The target is a DUF4325 domain-containing protein from unclassified Methanosarcinaceae.

Target sequence: MNKLNVRQIVNDGMGVMSTDGKKVYAEIKREIEKNGKAIVSFKDFEIVTGNFLNGIVWKFPEDFNGKNINDLIEFVDISDGNRKLICSALRDAELCYRYPKEYEEIMNQFWEEFY

Starting minibinder: MSYDLEEAIREAVKALDDLGEALEANEEERPLRAFGILRVLRAAKKILYEVIEERKEKKGISEDEVELLKEFINGEIKNLLVKKRLKRKIEEKE

Predicted structure:
């Protein structure tokens, strides 16, 4: 079982962009499909942002619907604060997956007001 | 990533975290309506953009790095809007 190193995957100690988060998710998905579980280390990874975290979690509800993330992913070497942020991001992704019309309405409002 | 860009990101993350905490603290006593949340987030975006332009003028970050920071900020503002509005919209449907 391979331990995924986020700093190595991102080639940086910061998670800023969703594209870097998507790279992490691709490795996580591969490990789950291969080994039934992924171990993900945040060693030497200081800052996570919402953009980055959404890159990691956004597709999880769709790809693994009905499965408990705690059975499939173990996060290690992570601060309590960053663990809370990941859990919050996943919960938001699950709600967006379950309530896509409500999410779309918010996104339309965002585009109208900020672009 | 240059050192100056990393510092700008750290400052933006702190400011956005403080804003998120302020929005959460205010919600229990006087929840902002959707219009009020949009006003606060629009003002926050404007302020953050102005800080970024000051760093560019002081030669702290490049124009490419300015665009990356703006993209980052827009995404984080979007995330705050989704977080604050989605749960309420779901409750309105129940």
């Amino acid at each position: 079982m391979n331990k995924l190193n986020v700093r190595q995957i991102v080639n940086d100690g910061m998670g800023v962009m969703s594209t870097d988060g998507k790279k992490v998710y691709a490795e996580i998905k591969r490990e789950i499909e291969k080994n039934g579980k992924a171990i993900v280390s945040f060693k030497d990874f200081e800052i996570v942002t919402g953009n980055f975290l959404n890159g990691i979690v956004w597709k999880f509800p769709e790809d693994f619907n009905g499965k408990n993330i705690n059975d499939l992913i173990e996060f290690v070497d992570i601060s309590d604060g960053n663990r809370k942020l990941i859990c919050s991001a996943l919960r938001d992704a699950e709600l967006c997956y379950r309530y896509p019309k409500e999410y779309e309405e918010i996104m339309n409002q965002f585009w109208e007001e900020f672009y | 990533m240059s050192y100056d860009l990393e510092e700008a990101i750290r400052e933006a993350v702190k400011a956005l975290d403080d804003l998120g905490e302020a929005l959460e603290a205010n919600e229990e006593e006087r929840p902002l309506r959707a219009f009020g949340i949009l006003r606060v987030l629009r003002a926050a975006k404007k302020i953050l953009y102005e800080v970024i332009e000051e760093r560019k003028e002081k030669k702290g970050i490049s124009e490419d790095e300015v665009e990356l920071l703006k993209e980052f900020i827009n995404g984080e503002i979007k995330n705050l809007l989704v977080k604050k509005r989605l749960k309420r919209k779901i409750e309105e449907k129940e």

All structures here are modelled, and all effects on binding are predicted from them rather than measured.

The first variant is R10V+K83Y+L86Y. In the starting baseline, binder R10 and K83 form salt bridges with target E46 and D92, while binder L86 sits among target L95, C96, E102 and I106. Predicted affinity falls sharply, and no reliable pose emerges. Lost charge pairing or crowding by the tyrosines could be responsible.

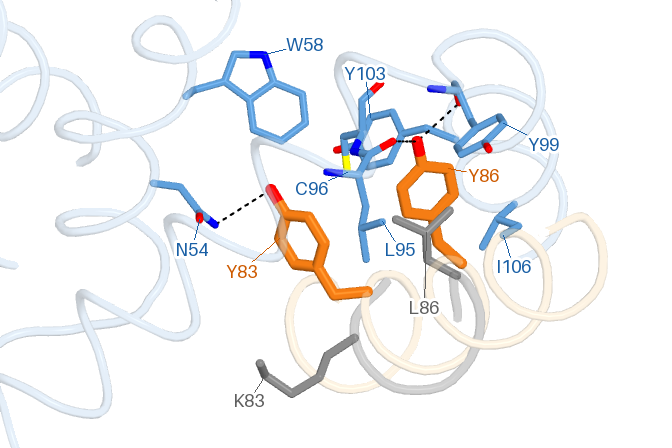
L86Y and K83Y near target L95, Y103 and I106, with old side chains gray, new ones orange and target residues blue. The close-ups each come from a single predicted structure, whose polar contacts are dashed; only those that persist from model to model count as bonds in the text.

V13L+K83S changes a valine that grazes target I47 and T49, and the lysine bonded to target S88 and D92. Predicted affinity holds level, and the baseline stays. The leucine reaches target T49, perhaps offsetting the bonds that serine gives up.

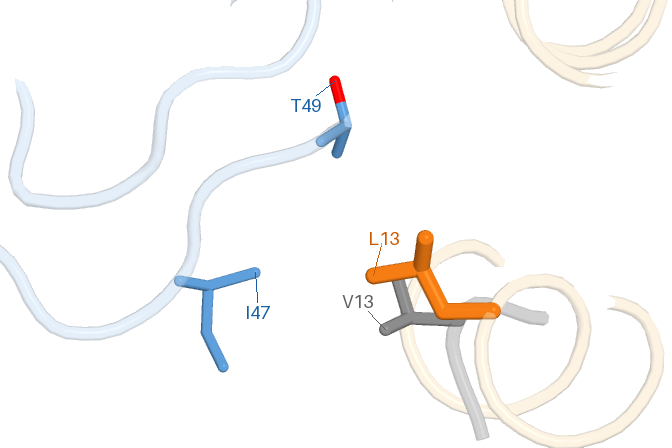
V13L beside target I47 and T49.

In E6L+F72Y+E76D, the original residues touch target M14, V16 and T49 respectively, and binder E76 also hydrogen-bonds to target G50 and N51. Predicted affinity falls steeply, leaving no dependable pose. Aspartate may be too short for those bonds, though its effect is not isolated.

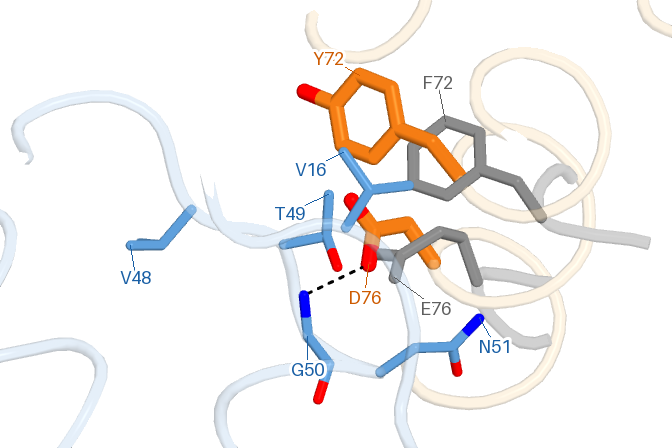
E76D and F72Y near target V16, T49, G50 and N51.

I77L+K93N alters helix 3, where the isoleucine rests on target F114 and the lysine skims target E102. Predicted affinity rises, and both substitutions enter the baseline. Leucine keeps the contact with F114, and asparagine settles against E102. Either may fit more closely.

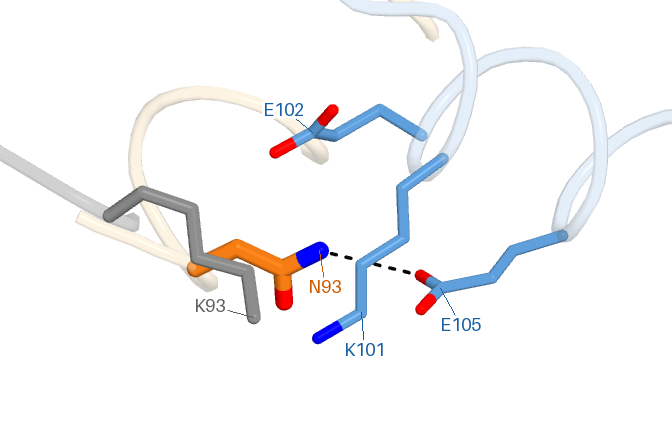
K93N near target K101, E102 and E105.

L68V+K89R replaces a leucine on target M17 and a lysine lying along target E102, E105 and I106. The result is a large fall in predicted affinity. Valine scarcely reaches M17, while arginine keeps a salt bridge to E105 but loses the lysine's packing. Charge pairing alone seems unable to make up for the lost contact.

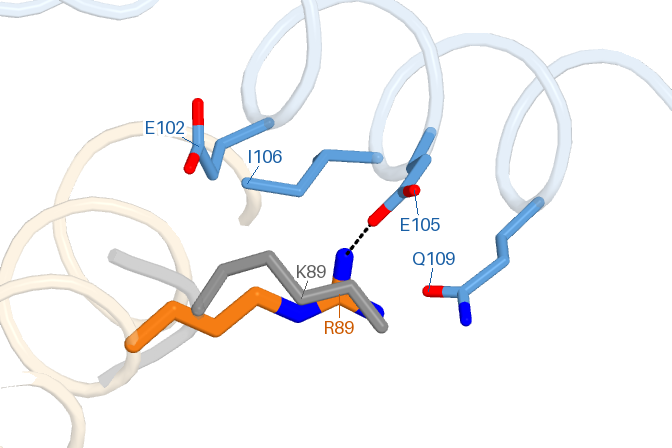
K89R near target E102, E105 and I106.

K78A+R85L removes two positive charges from helix 3, one against target M107 and F110, the other against target I106. Predicted affinity rises, so the pair is carried forward. Alanine and leucine keep the same partners, which suggests that this hydrophobic patch prefers uncharged neighbors that cost less to bury.

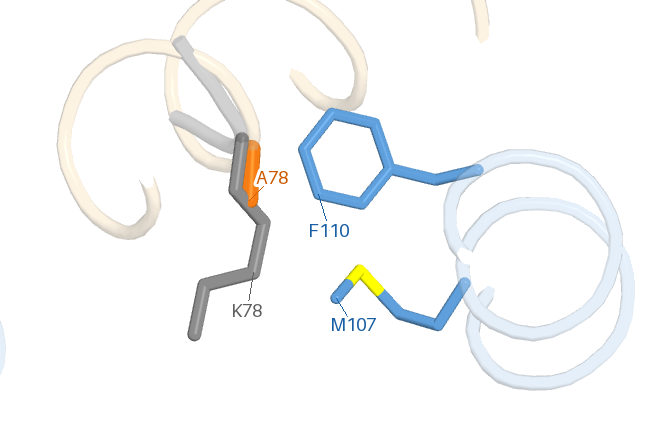
K78A beside target M107 and F110.

E6R+L38I+N74V spans all three helices. The glutamate touches target M14, the leucine meets target Q109 and E113, and the asparagine hydrogen-bonds to target Y115. Predicted affinity rises, making this the baseline. Arginine adds a salt bridge to target D12, isoleucine keeps the leucine's partners, and valine trades the hydrogen bond for packing against target F110, W111 and F114. The charge pair and the aromatic contacts are both plausible contributors.

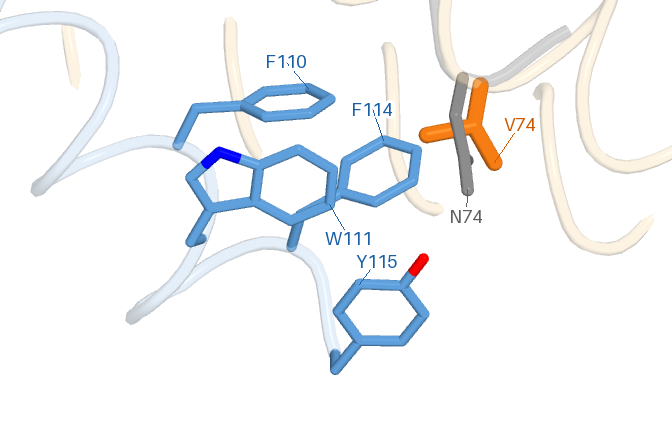
N74V among target F110, W111, F114 and Y115.

K45R+F72Y changes a lysine on target F114 and a phenylalanine on target V16 and T49. Here predicted affinity falls. Both replacements keep their partners, but binder E76 loses its packing on target T49 and a hydrogen bond to target N51. The added hydroxyl may be disturbing that neighboring site.

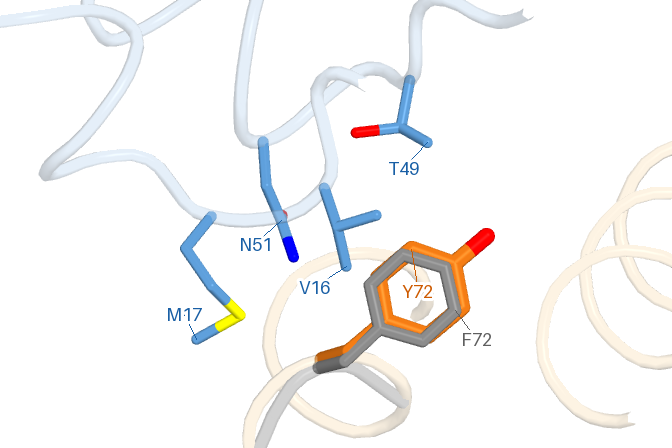
F72Y near target V16, T49 and N51.

I38T+K45A shrinks two helix 2 residues, the first touching target Q109 and E113, the second target F114. Predicted affinity falls. Threonine now meets target F110 and E113, and alanine still touches F114, but binder L41 and L77 lose that ring. Looser packing around it is a likely cost.

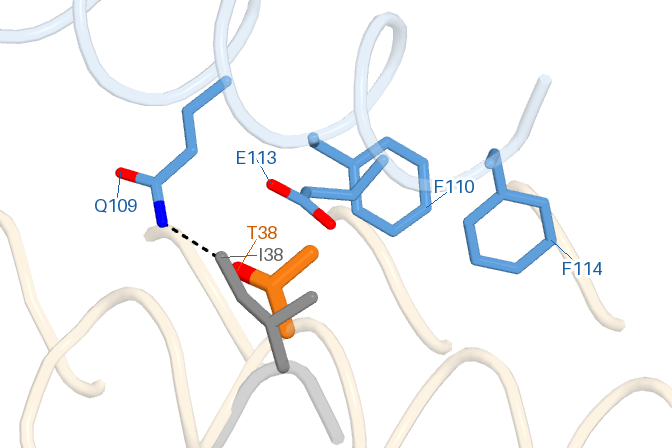
I38T near target Q109, F110 and E113.

L41Y+L68V replaces the leucines resting on target F114 and M17. Predicted affinity falls a long way. Tyrosine only brushes F114, and valine makes no lasting contact. Both sites appear sensitive to side-chain shape and reach.

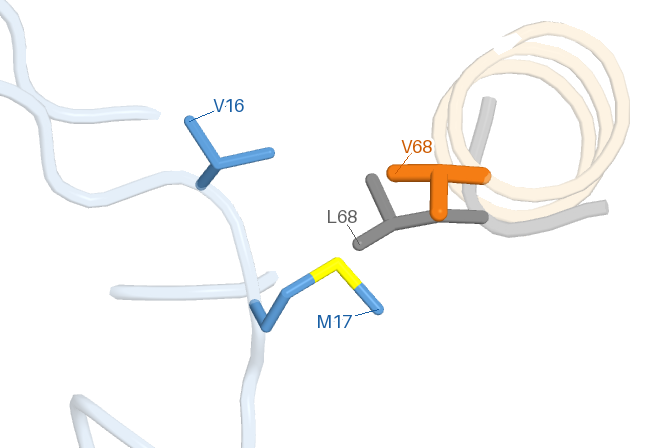
L68V near target V16 and M17.

E71A+E76R exchanges two glutamates, one against target M17 and the other hydrogen-bonded to target G50 and N51. A steep fall in predicted affinity follows, with no trustworthy pose. Arginine's side chain cannot accept hydrogen bonds from backbone amides as a carboxylate does, which probably matters, although the alanine may contribute.

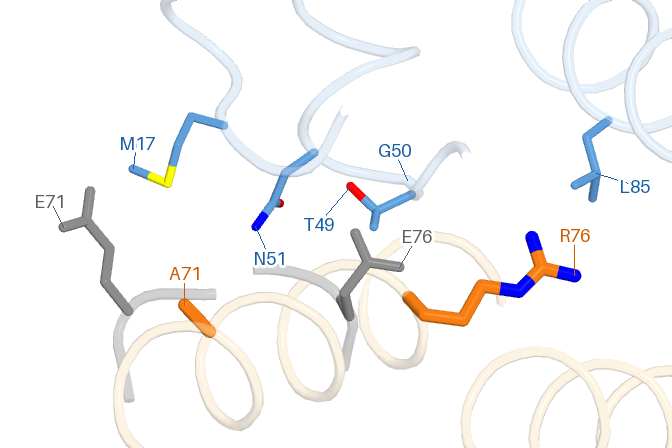
E76R and E71A near target M17, T49, G50 and N51.

M1S+E76T+K83R involves the terminal methionine, which grazes target D12, M14 and V16, the glutamate at target G50 and N51, and the lysine at target S88 and D92. Predicted affinity falls sharply. Serine has no stable partner, and arginine keeps only the salt bridge to D92. Threonine still bonds to N51 but lets go of target T49 and G50, presumably for lack of reach and charge.

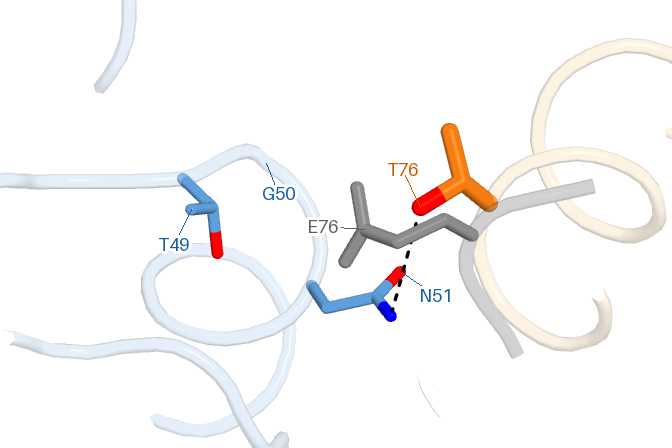
E76T beside target T49, G50 and N51.

With K45E+E76S, the residues replaced are the lysine on target F114 and the glutamate spanning target T49 to N51. Predicted affinity falls heavily. The new glutamate still touches F114, whereas serine retains only a bond from its own backbone to N51. The missing carboxylate bonds are the likelier cause.

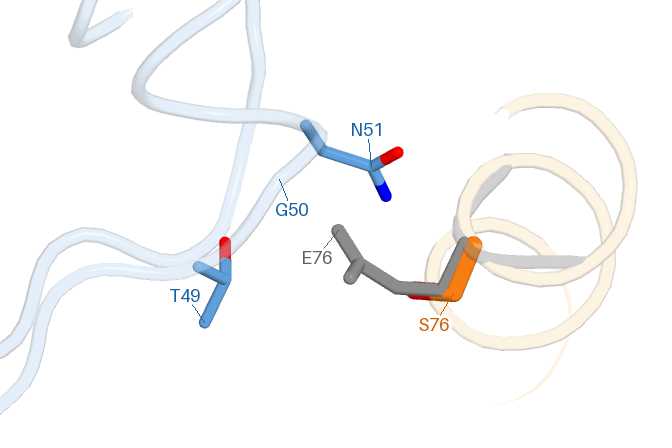
E76S beside target T49, G50 and N51.

L19T+K45R changes a helix 1 leucine with no regular target partner, along with the lysine on target F114. Predicted affinity is essentially unchanged, and neither substitution is kept. Arginine stays on F114 and adds a hydrogen bond to its backbone, without evident benefit. This tolerance points to F72Y as the liability in K45R+F72Y.

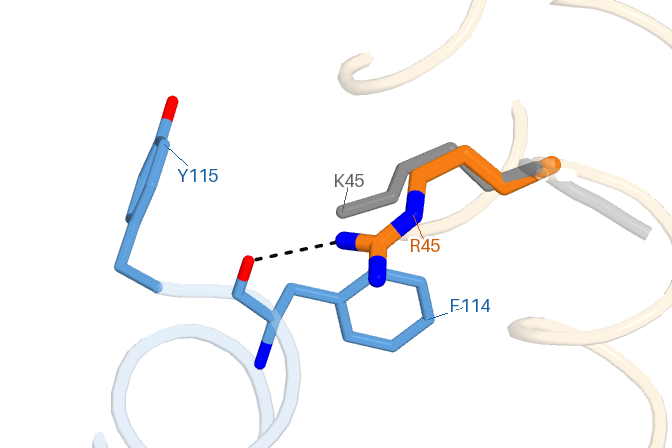
K45R near target F114 and Y115.

In A34K+L41V, the alanine starts just within reach of target Q109 and the leucine lies on target F114. Predicted affinity falls. Lysine finds no lasting partner, and valine touches target E113 and F114. Nearby contacts are both gained and lost, so they offer no clear explanation.

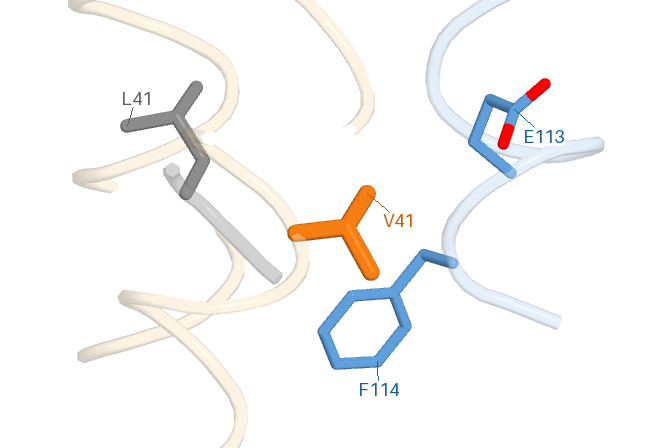
L41V beside target E113 and F114.

F35V+K83V replaces a ring on target E113 and the lysine bonded to target S88 and D92. Predicted affinity falls with this pair. The valines still touch E113 and D92, but the polar bonds disappear. Since V13L+K83S tolerates that loss, the cost may lie in removing the ring or in placing a hydrophobic group against aspartate.

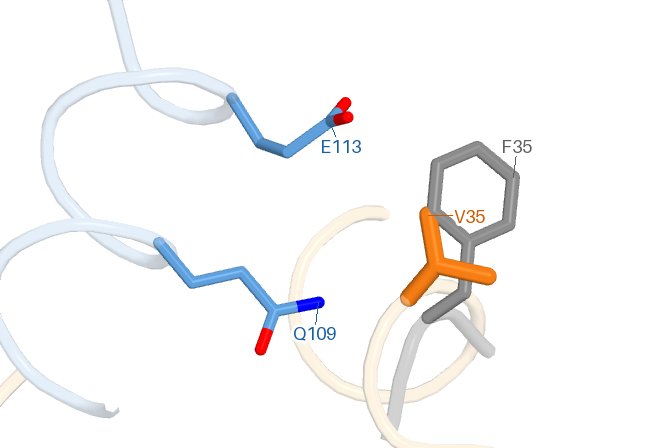
F35V near target Q109 and E113.

E21K+F72Y+K83R alters a glutamate without a stable target contact, the ring on target V16 and T49, and the lysine at target S88 and D92. The outcome is a fall in predicted affinity. The new lysine stays unengaged, tyrosine keeps its partners, and arginine holds only D92. As in K45R+F72Y, binder E76 loses target T49 and a bond to target N51, strengthening the case against the hydroxyl.

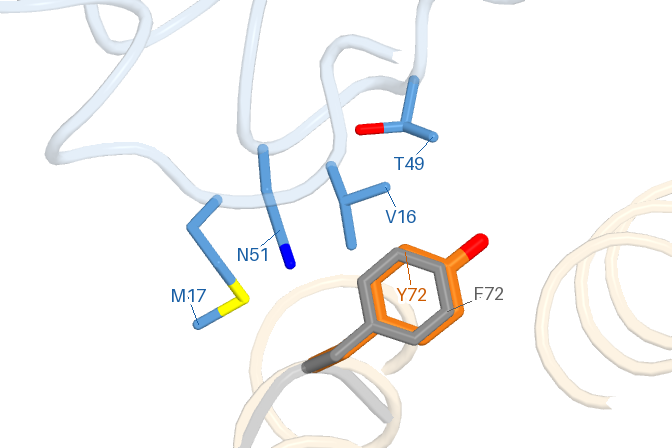
F72Y near target V16, M17, T49 and N51.

V13A+K89P changes the valine skimming target I47 and T49 and the lysine along target E102, E105 and I106. Predicted affinity falls. Neither replacement keeps a persistent contact, and proline may also distort the end of helix 3.

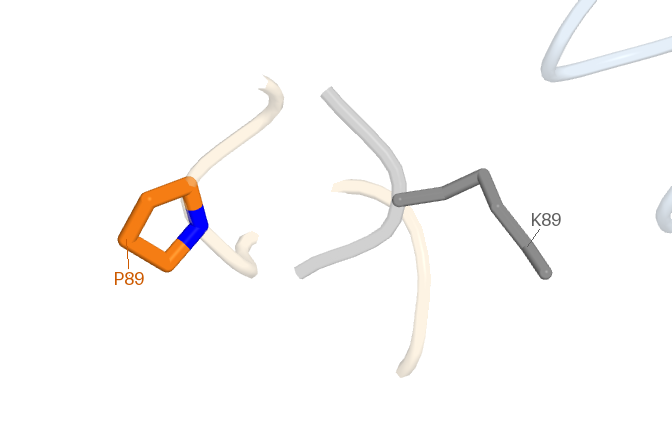
K89P, with the old binder laid onto the new pose and no target residue near enough to draw.

The best design is the baseline carrying E6R+L38I+N74V+I77L+K78A+R85L+K93N, with predicted affinity far above that of the start.

Final sequence: MSYDLREAIREAVKALDDLGEALEANEEERPLRAFGIIRVLRAAKKILYEVIEERKEKKGISEDEVELLKEFIVGELANLLVKKLLKRKIEENE

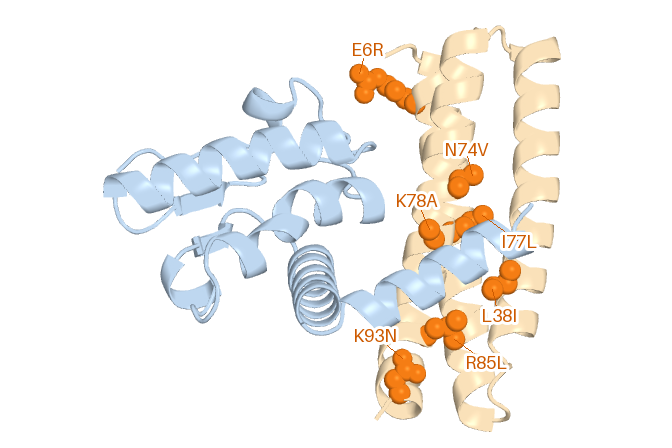
The whole final complex, with the target pale blue, the binder pale orange and side chains that differ from the start as orange spheres.

The predictions favor a binder whose helix 3 combines a precise polar anchor with a broad nonpolar face. The anchor is binder E76, bonded to target G50 and N51 and flanked by binder F72 and N79. Every variant replacing that glutamate loses heavily in predicted affinity, although each carries other substitutions too.

Against target I106, F110, W111 and F114, the models favor aliphatic side chains: binder V74, L77, A78, L81 and L85, supported by L41 from helix 2. Leucine also suits binder position 68, facing target M17, and position 86, facing target L95. Positive charge appears best placed beside acids, with binder R6, R10 and K83 pairing with target D12, E46 and D92, and binder K89 lying beside target E102 and E105, both of which hydrogen-bond to binder N93.

On the binder, the predictions argue against tyrosine at 72, valine at 68, valine or tyrosine at 41, arginine or proline at 89, and restoring the charges at 78 and 85. Because the substitutions come in groups, each of these preferences remains an inference.